The target was dihydrofolate reductase from Eubacteriales, the enzyme that reduces dihydrofolate to tetrahydrofolate. Its site comprised a lysine-rich helix, nearby loops and a pair of adjacent tyrosines at the end of a strand.

Target sequence: MNLIACVDSNWAISNKGEILVSIPADKKLFKELTDGKVVVGDRRTMESIPGGTTLGGRTNIILTSDQNYSYGNAKIVHDMDEAMEELKNYADEDIFVVGGEKVYKEFFPYCERAYITKVDYEYQADAYLENFEESDEWIMTHDSDEWTYYDLEYYFYQYKRR

The starting design was a minibinder of 76 residues: SKEELLKEVLKLMEELAKKAKKAKEKVNAGKASKKEEKIAQAYDYLKLDIEWMKEGFSTEKEAKNAIKLAKKELSQ

This is the structural model for those sequences.
């Protein structure tokens, strides 16, 4: 599976359930990588990501314990067993894990590739991704030149599991 | 209503894009200052955000933040 995330300088992903920053080029990359593919995340993340549940021919899978939850045309799974059973229907390379923090942790053992947008700023945050730069299990396979959004500097990185 | 809020946000973005358009024209002509280059970037960001708002690809919070950043850049 692929992991896709936008992180700050401390590998933070959100604060009080909200994304830290929205960058147009990052949203464009997210759409390009996930168009026609499968994304899996929690309800809060899936409700906040670009394109919602209806755009781009994307299959959206929402992991929530709420048995009564629905959101557009998204597929709802209620635990990891249901999630993994649903995900058997798709090619591994087409599956993107999009968060939040608990979903990243649950799916992390199954992720082989990561697309990380790294923002050179420290936000107030309460949720974090594993720091791939300190991991023995992950190697950076691509780094970009510096990108800017107003005064904000950021980079597009790719990692692969050893 | 949600539709009225969307129209209001799009109107503000279009107005800000119009204010930034002259700087974009100067960049295209190779005559822009560094300040005008930054304003031209704000024009490009606004045009993209407007497109995404129309397609449902952006939230209200994202749009309000884009307006805030563009206003700051235009006022400098």
């Amino acid at each position: 599976m692929n992991l896709i995330a936008c992180v700050d300088s401390n590998w933070a992903i959100s604060n009080k359930g909200e994304i830290l920053v929205s960058i147009p080029a990052d949203k464009k990359l997210f759409k390009e990588l996930t168009d026609g593919k499968v994304v899996v995340g929690d309800r809060r993340t899936m409700e906040s990501i670009p394109g919602g549940t209806t755009l781009g021919g994307r299959t959206n899978i929402i992991l929530t314990s709420d048995q009564n939850y629905s959101y557009g045309n998204a597929k709802i799974v209620h635990d990891m067993d249901e999630a993994m059973e649903e995900l058997k229907n798709y090619a591994d390379e087409d599956i993107f894990v999009v968060g939040g923090e608990k979903v990243y942790k649950e799916f992390f053992p199954y992720c082989e590739r990561a697309y990380i947008t790294k923002v050179d700023y420290e936000y107030q945050a309460d949720a974090y991704l594993e720091n791939f730069e300190e991991s023995d299990e992950w190697i950076m396979t691509h780094d970009s030149d510096e990108w800017t959004y107003y005064d904000l500097e950021y980079y597009f990185y790719q990692y692969k599991r050893r | 209503s949600k539709e009225e809020l969307l129209k209001e946000v799009l109107k503000l973005m279009e107005e800000l894009a119009k204010k930034a358009k002259k700087a974009k024209e100067k960049v295209n002509a190779g005559k822009a200052s560094k300040k005008e280059e930054k304003i031209a970037q704000a024009y490009d960001y606004l045009k993209l955000d407007i497109e995404w708002m129309k397609e449902g690809f952006s939230t209200e919070k994202e749009a309000k933040n884009a307006i805030k950043l563009a206003k700051k850049e235009l006022s400098q």

Initially, binder Y45 and L69 lay against target Y149 and Y150, while binder L48, W52, F57 and E62 met the target helix between P24 and K31. All structures and binding effects described here were predicted by computation, not measured in a laboratory.

Round 1 tested F57->Y, with which binding probably persisted unchanged. This binder loop residue kept its backbone hydrogen bond to target K27 and its packing against K31 and L55, but left P50 and G51 at no apparent cost. The starting sequence remained the working design.

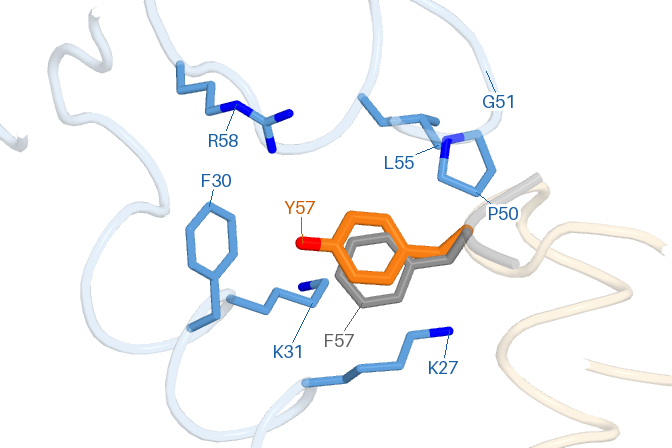
F57->Y near target K27, K31 and L55, with the old side chain gray, the new one orange and target residues blue. These views use one predicted model apiece and draw its polar contacts as dashes; a bond that most other predictions lack is treated as absent in the text.

Round 2 combined L48->H, E62->Y, A66->V and A70->G, and the predicted hold on the target was far looser. Binder L48 had rested on target P24, and E62 had bonded to target S22 and K27. The variant could not be placed reliably, and was dropped without any one mutation being implicated.

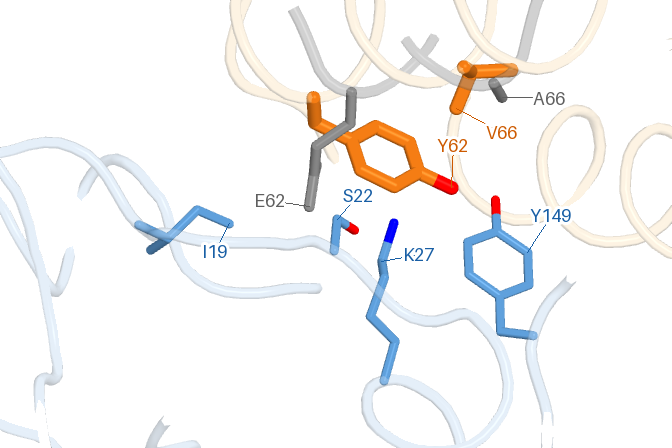
E62->Y and A66->V laid onto the earlier pose, near target S22, K27 and Y149.

In round 3, T59->S was computed to be neutral for binding. The loop threonine had grazed target S48, and serine grazed P50 instead, while binder F57 slipped off target P50 and G51. The lost methyl group seemed to matter little, and the mutation was not kept.

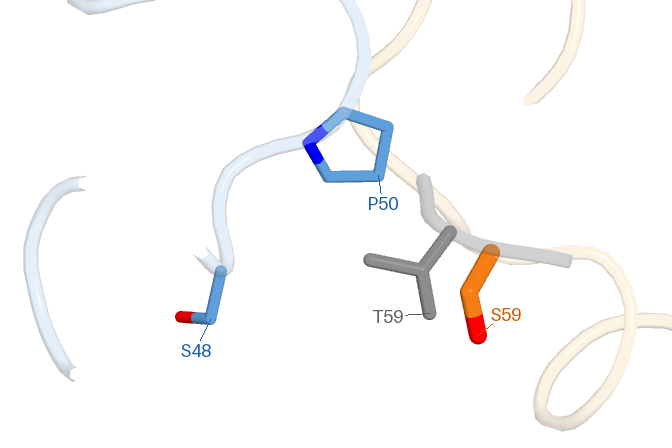
T59->S beside target S48 and P50.

Taken on its own in round 4, A66->H appeared to favor binding strongly in the model. Alanine, on the binder's third helix, had scarcely reached target Y149 and Y150; histidine packed against and hydrogen-bonded to both. Its polar ring plausibly filled a gap while supplying partners for the tyrosines. Binder Y45 also gained a hydrogen bond to target T148, W52 gained one to the target P24 backbone, and D49 settled against that proline. H66 entered the working design.

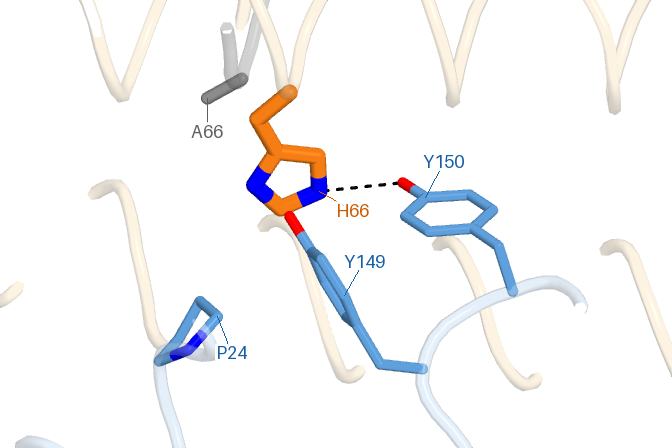
A66->H with target P24, Y149 and Y150.

Round 5 repeated F57->Y, which in silico was now expected to lower affinity sharply. Tyrosine retained the contacts with target K27 and K31 and added L55, but binder Y45, D49 and W52 lost the contacts they had just acquired. The cost may therefore have arisen away from the loop. F57 stayed.

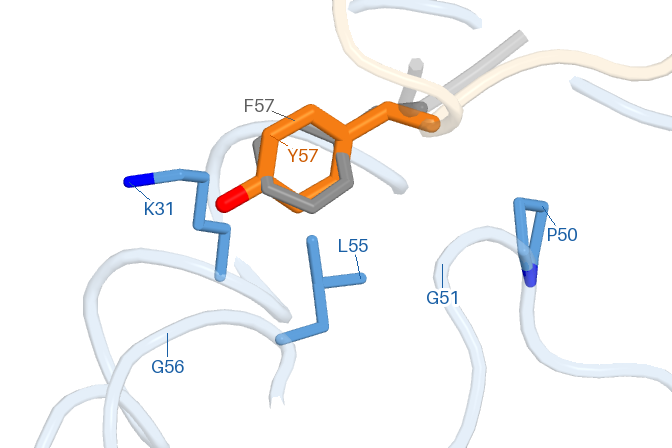
F57->Y with target K31, P50, G51 and L55.

Round 6 assessed L46->M, and the predicted verdict was a loss. Both side chains, on the binder's second helix, only brushed target Y150. Although binder H66 gained a hydrogen bond to the target S22 backbone, binder D49, G56 and S58 lost contacts with target P24, G51 and K27, respectively, suggesting an indirect effect on the fit. Leucine was retained.

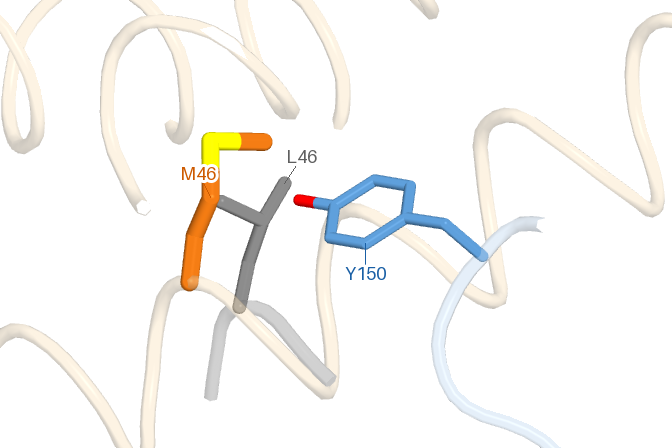
L46->M beside target Y150.

For the Y45->F variant of round 7, predicted binding deteriorated greatly. The ring, on the second helix, still lay against target Y149 and Y150, but no longer touched T148 or hydrogen-bonded to its side chain and backbone. Binder W52 also lost its bond to target P24. Since phenylalanine lacks only the hydroxyl, that group was probably an anchor, and Y45 stayed.

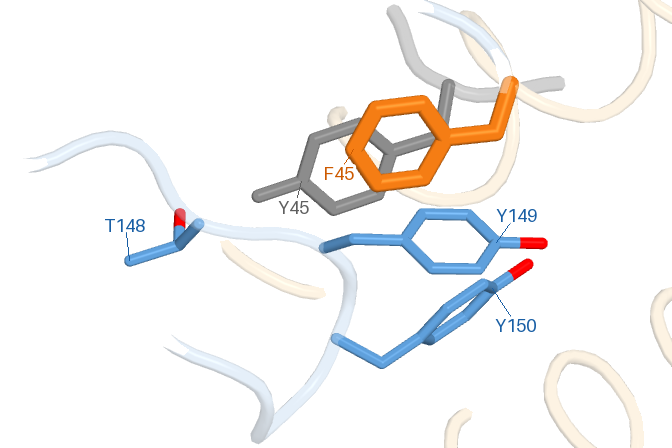
Y45->F with target T148, Y149 and Y150.

Round 8 introduced L48->A, E55->N, S58->E and E62->Y, leaving the modelled hold much weaker. Binder L48 had covered target P24 and K28, S58 and E62 had engaged target K27, and E55 had lacked a stable partner. No dependable pose emerged to apportion the damage, and the set was discarded.

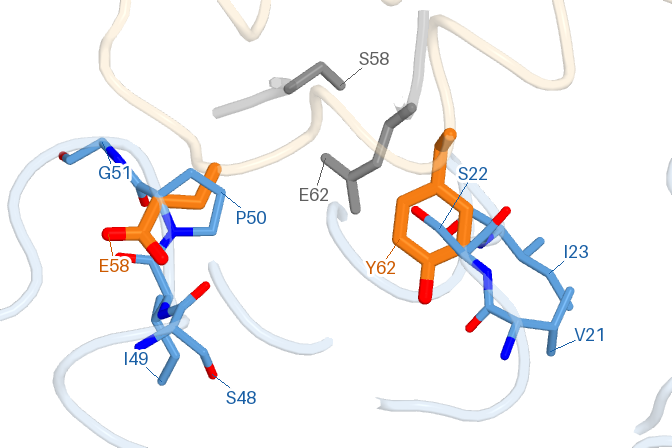
E62->Y and S58->E superimposed on the earlier pose, near target S22, I49 and P50.

In round 9, the computed effect of E62->Q was favorable for binding. On the third helix, glutamine replaced the salt bridge to target K27 with a hydrogen bond, and still leaned on S22 without bonding to it. A neutral amide may be cheaper to bury than a carboxylate, though the contacts alone did not explain the gain. Q62 joined H66 in the working design.

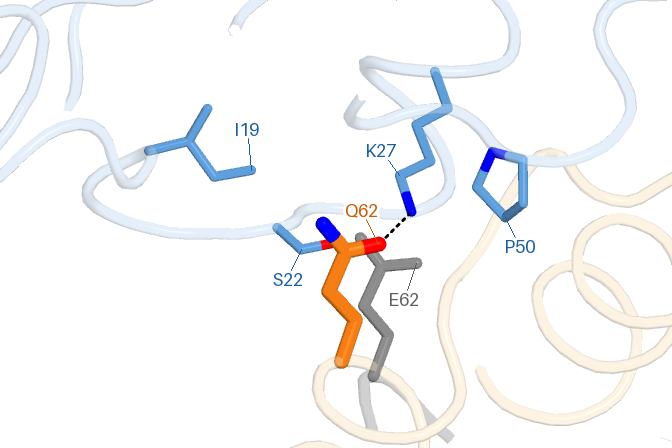
E62->Q with target I19, S22, K27 and P50.

By itself, E55->D in round 10 appeared to disfavor predicted binding heavily. The glutamate, on the second helix, had only skimmed target K31 and L55, yet the variant had no trustworthy placement. Those contacts offered no explanation, although aspartate's lower helix propensity might have contributed. E55 was kept.

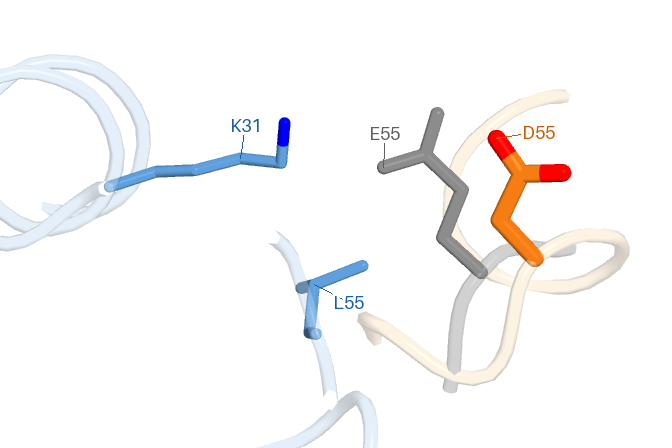
E55->D near target K31 and L55.

Round 11 returned to F57->Y, which in silico left affinity about the same. Phenylalanine had by now rested on target I49; tyrosine lay against K31 and L55 instead, preserving the backbone bond to target K27. The exchange seemed an even one and was not adopted.

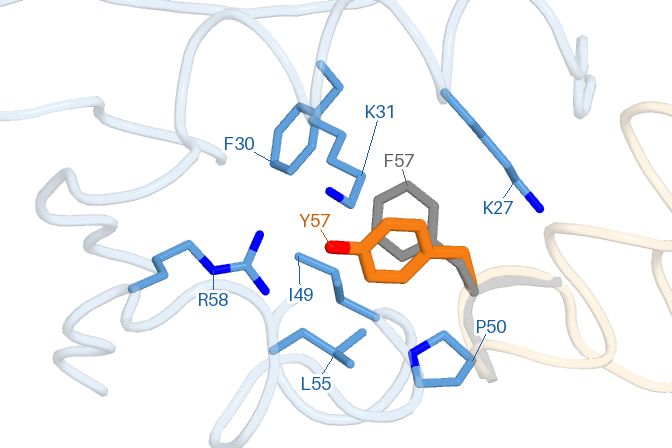
F57->Y with target K27, K31, I49 and L55.

Round 12 examined L48->W, and the computed verdict was a large loss. Tryptophan added target A25 to the leucine's contacts with P24 and K28. However, binder D49 left target P24, and W52 lost both its bond to that proline and its packing on target K31. The bulky ring may have displaced its neighbors on the second helix, and it was rejected.

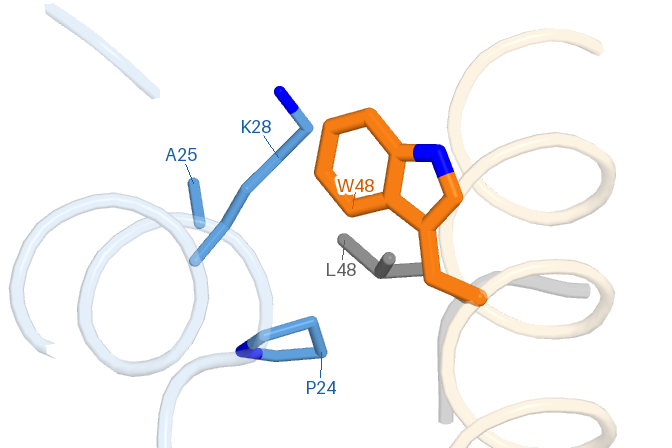
L48->W against target P24, A25 and K28.

With W52->V in round 13, binding probably deteriorated. Tryptophan, on the second helix, had spanned target P24, K27, K28 and K31; valine reached only the first two and could not donate the hydrogen bond to P24. Gains elsewhere, including a salt bridge from binder E51 to target K28, apparently did not offset this and the hydrogen bonds lost by binder S58 and H66. The working design was unchanged.

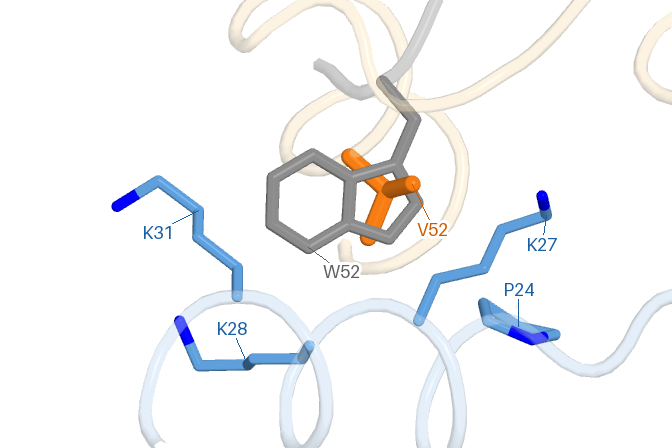
W52->V with target P24, K27, K28 and K31.

Round 14 brought together K38->Y, A42->D, L46->A and K61->E, and the expected hold was far looser. Binder A42 had sat against target Y150, and K61 had paired with target E18, while the other two made little contact. An acid beside the ring or repulsion from E18 could have been responsible, but no reliable pose was available to judge. None was kept.

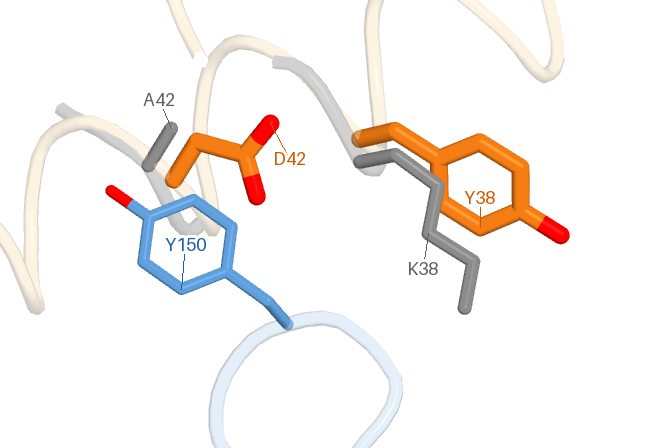
A42->D and K38->Y laid onto the earlier pose, beside target Y150.

In round 15, K35->R, D49->E, W52->V and F57->Y were together predicted to be favorable for binding. The longer E49 kept its contact with target P24 and formed a salt bridge with K27, whereas V52 retained only target K28. Y57 gave up target I49 and the backbone bond to K27, lying against F30, K31 and L55 and hydrogen-bonding to R58. Binder E51 and E55 both paired with target K28; binder position 35 still had no lasting contact.

Neither V52 nor Y57 had helped alone, so their value seemed to depend on context, perhaps because the smaller valine made room for its neighbors. No single mutation could be credited, and all four were carried forward.

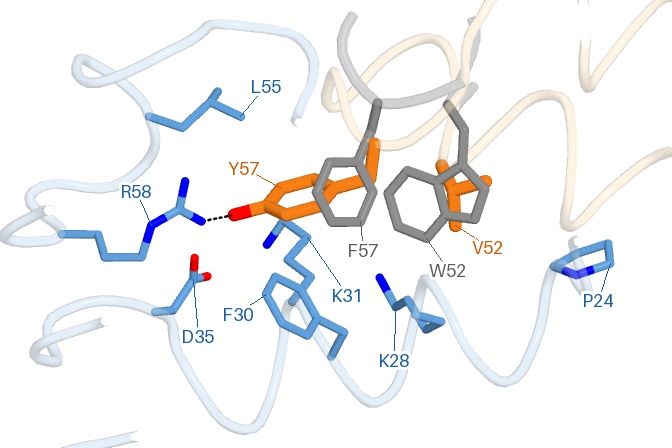
F57->Y and W52->V with target K28, F30, K31, L55 and R58.

Taken together in round 16, Y45->Q, L48->N, G56->Q and E73->L appeared to disfavor binding severely in the model. The set replaced the tyrosine bonded to target T148, the leucine over target P24, A25 and K28, a marginal loop glycine and a glutamate against target Y150. Without a credible pose their effects could not be separated, and all were dropped.

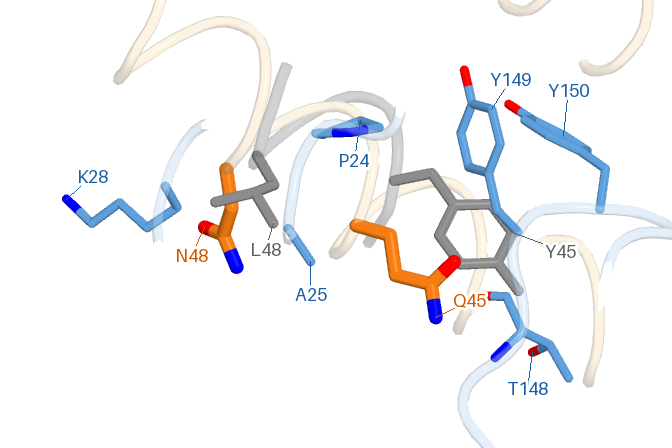
Y45->Q and L48->N superimposed on the earlier pose, near target P24, K28, T148 and Y149.

Round 17 tried Y45->I, L48->R, H66->F and L69->M, which in silico were expected to lower affinity greatly. Binder Y45, H66 and L69 had all met target Y149 and Y150, and L48 had adjoined target K28. Lost hydrogen bonds and charge repulsion were plausible causes, but the variant's placement was uncertain. It was set aside.

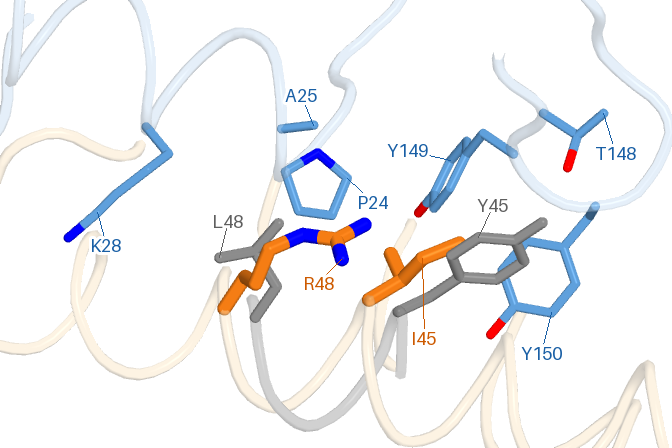
L48->R and Y45->I laid onto the earlier pose, near target P24, K28, T148 and Y150.

The best design overall was that of round 15, carrying K35->R, D49->E, W52->V, F57->Y, E62->Q and A66->H. It was predicted to bind far better than the start, with a confidently modelled interface.

Final sequence: SKEELLKEVLKLMEELAKKAKKAKEKVNAGKASKREEKIAQAYDYLKLEIEVMKEGYSTEKQAKNHIKLAKKELSQ

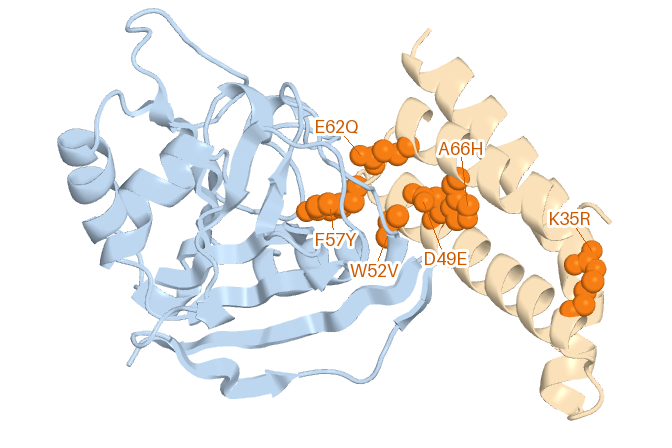
The whole final complex, with the target pale blue, the binder pale orange and side chains that differ from the start as orange spheres.

Above all, the predictions favored hydrogen-bonding rings against target T148, Y149 and Y150: tyrosine at binder position 45 and histidine at 66, flanked by A42 and L69. Along the target helix, they favored leucine at binder position 48 and neutral glutamine at 62 beside target K27. In combination, they also favored binder glutamates at 49, 51 and 55 facing target K27 and K28, valine at 52, and tyrosine at 57 reaching target F30 and R58. They argued against removing the hydroxyl at binder position 45, placing methionine at 46 or tryptophan at 48, shortening E55, and shrinking W52 without accompanying changes.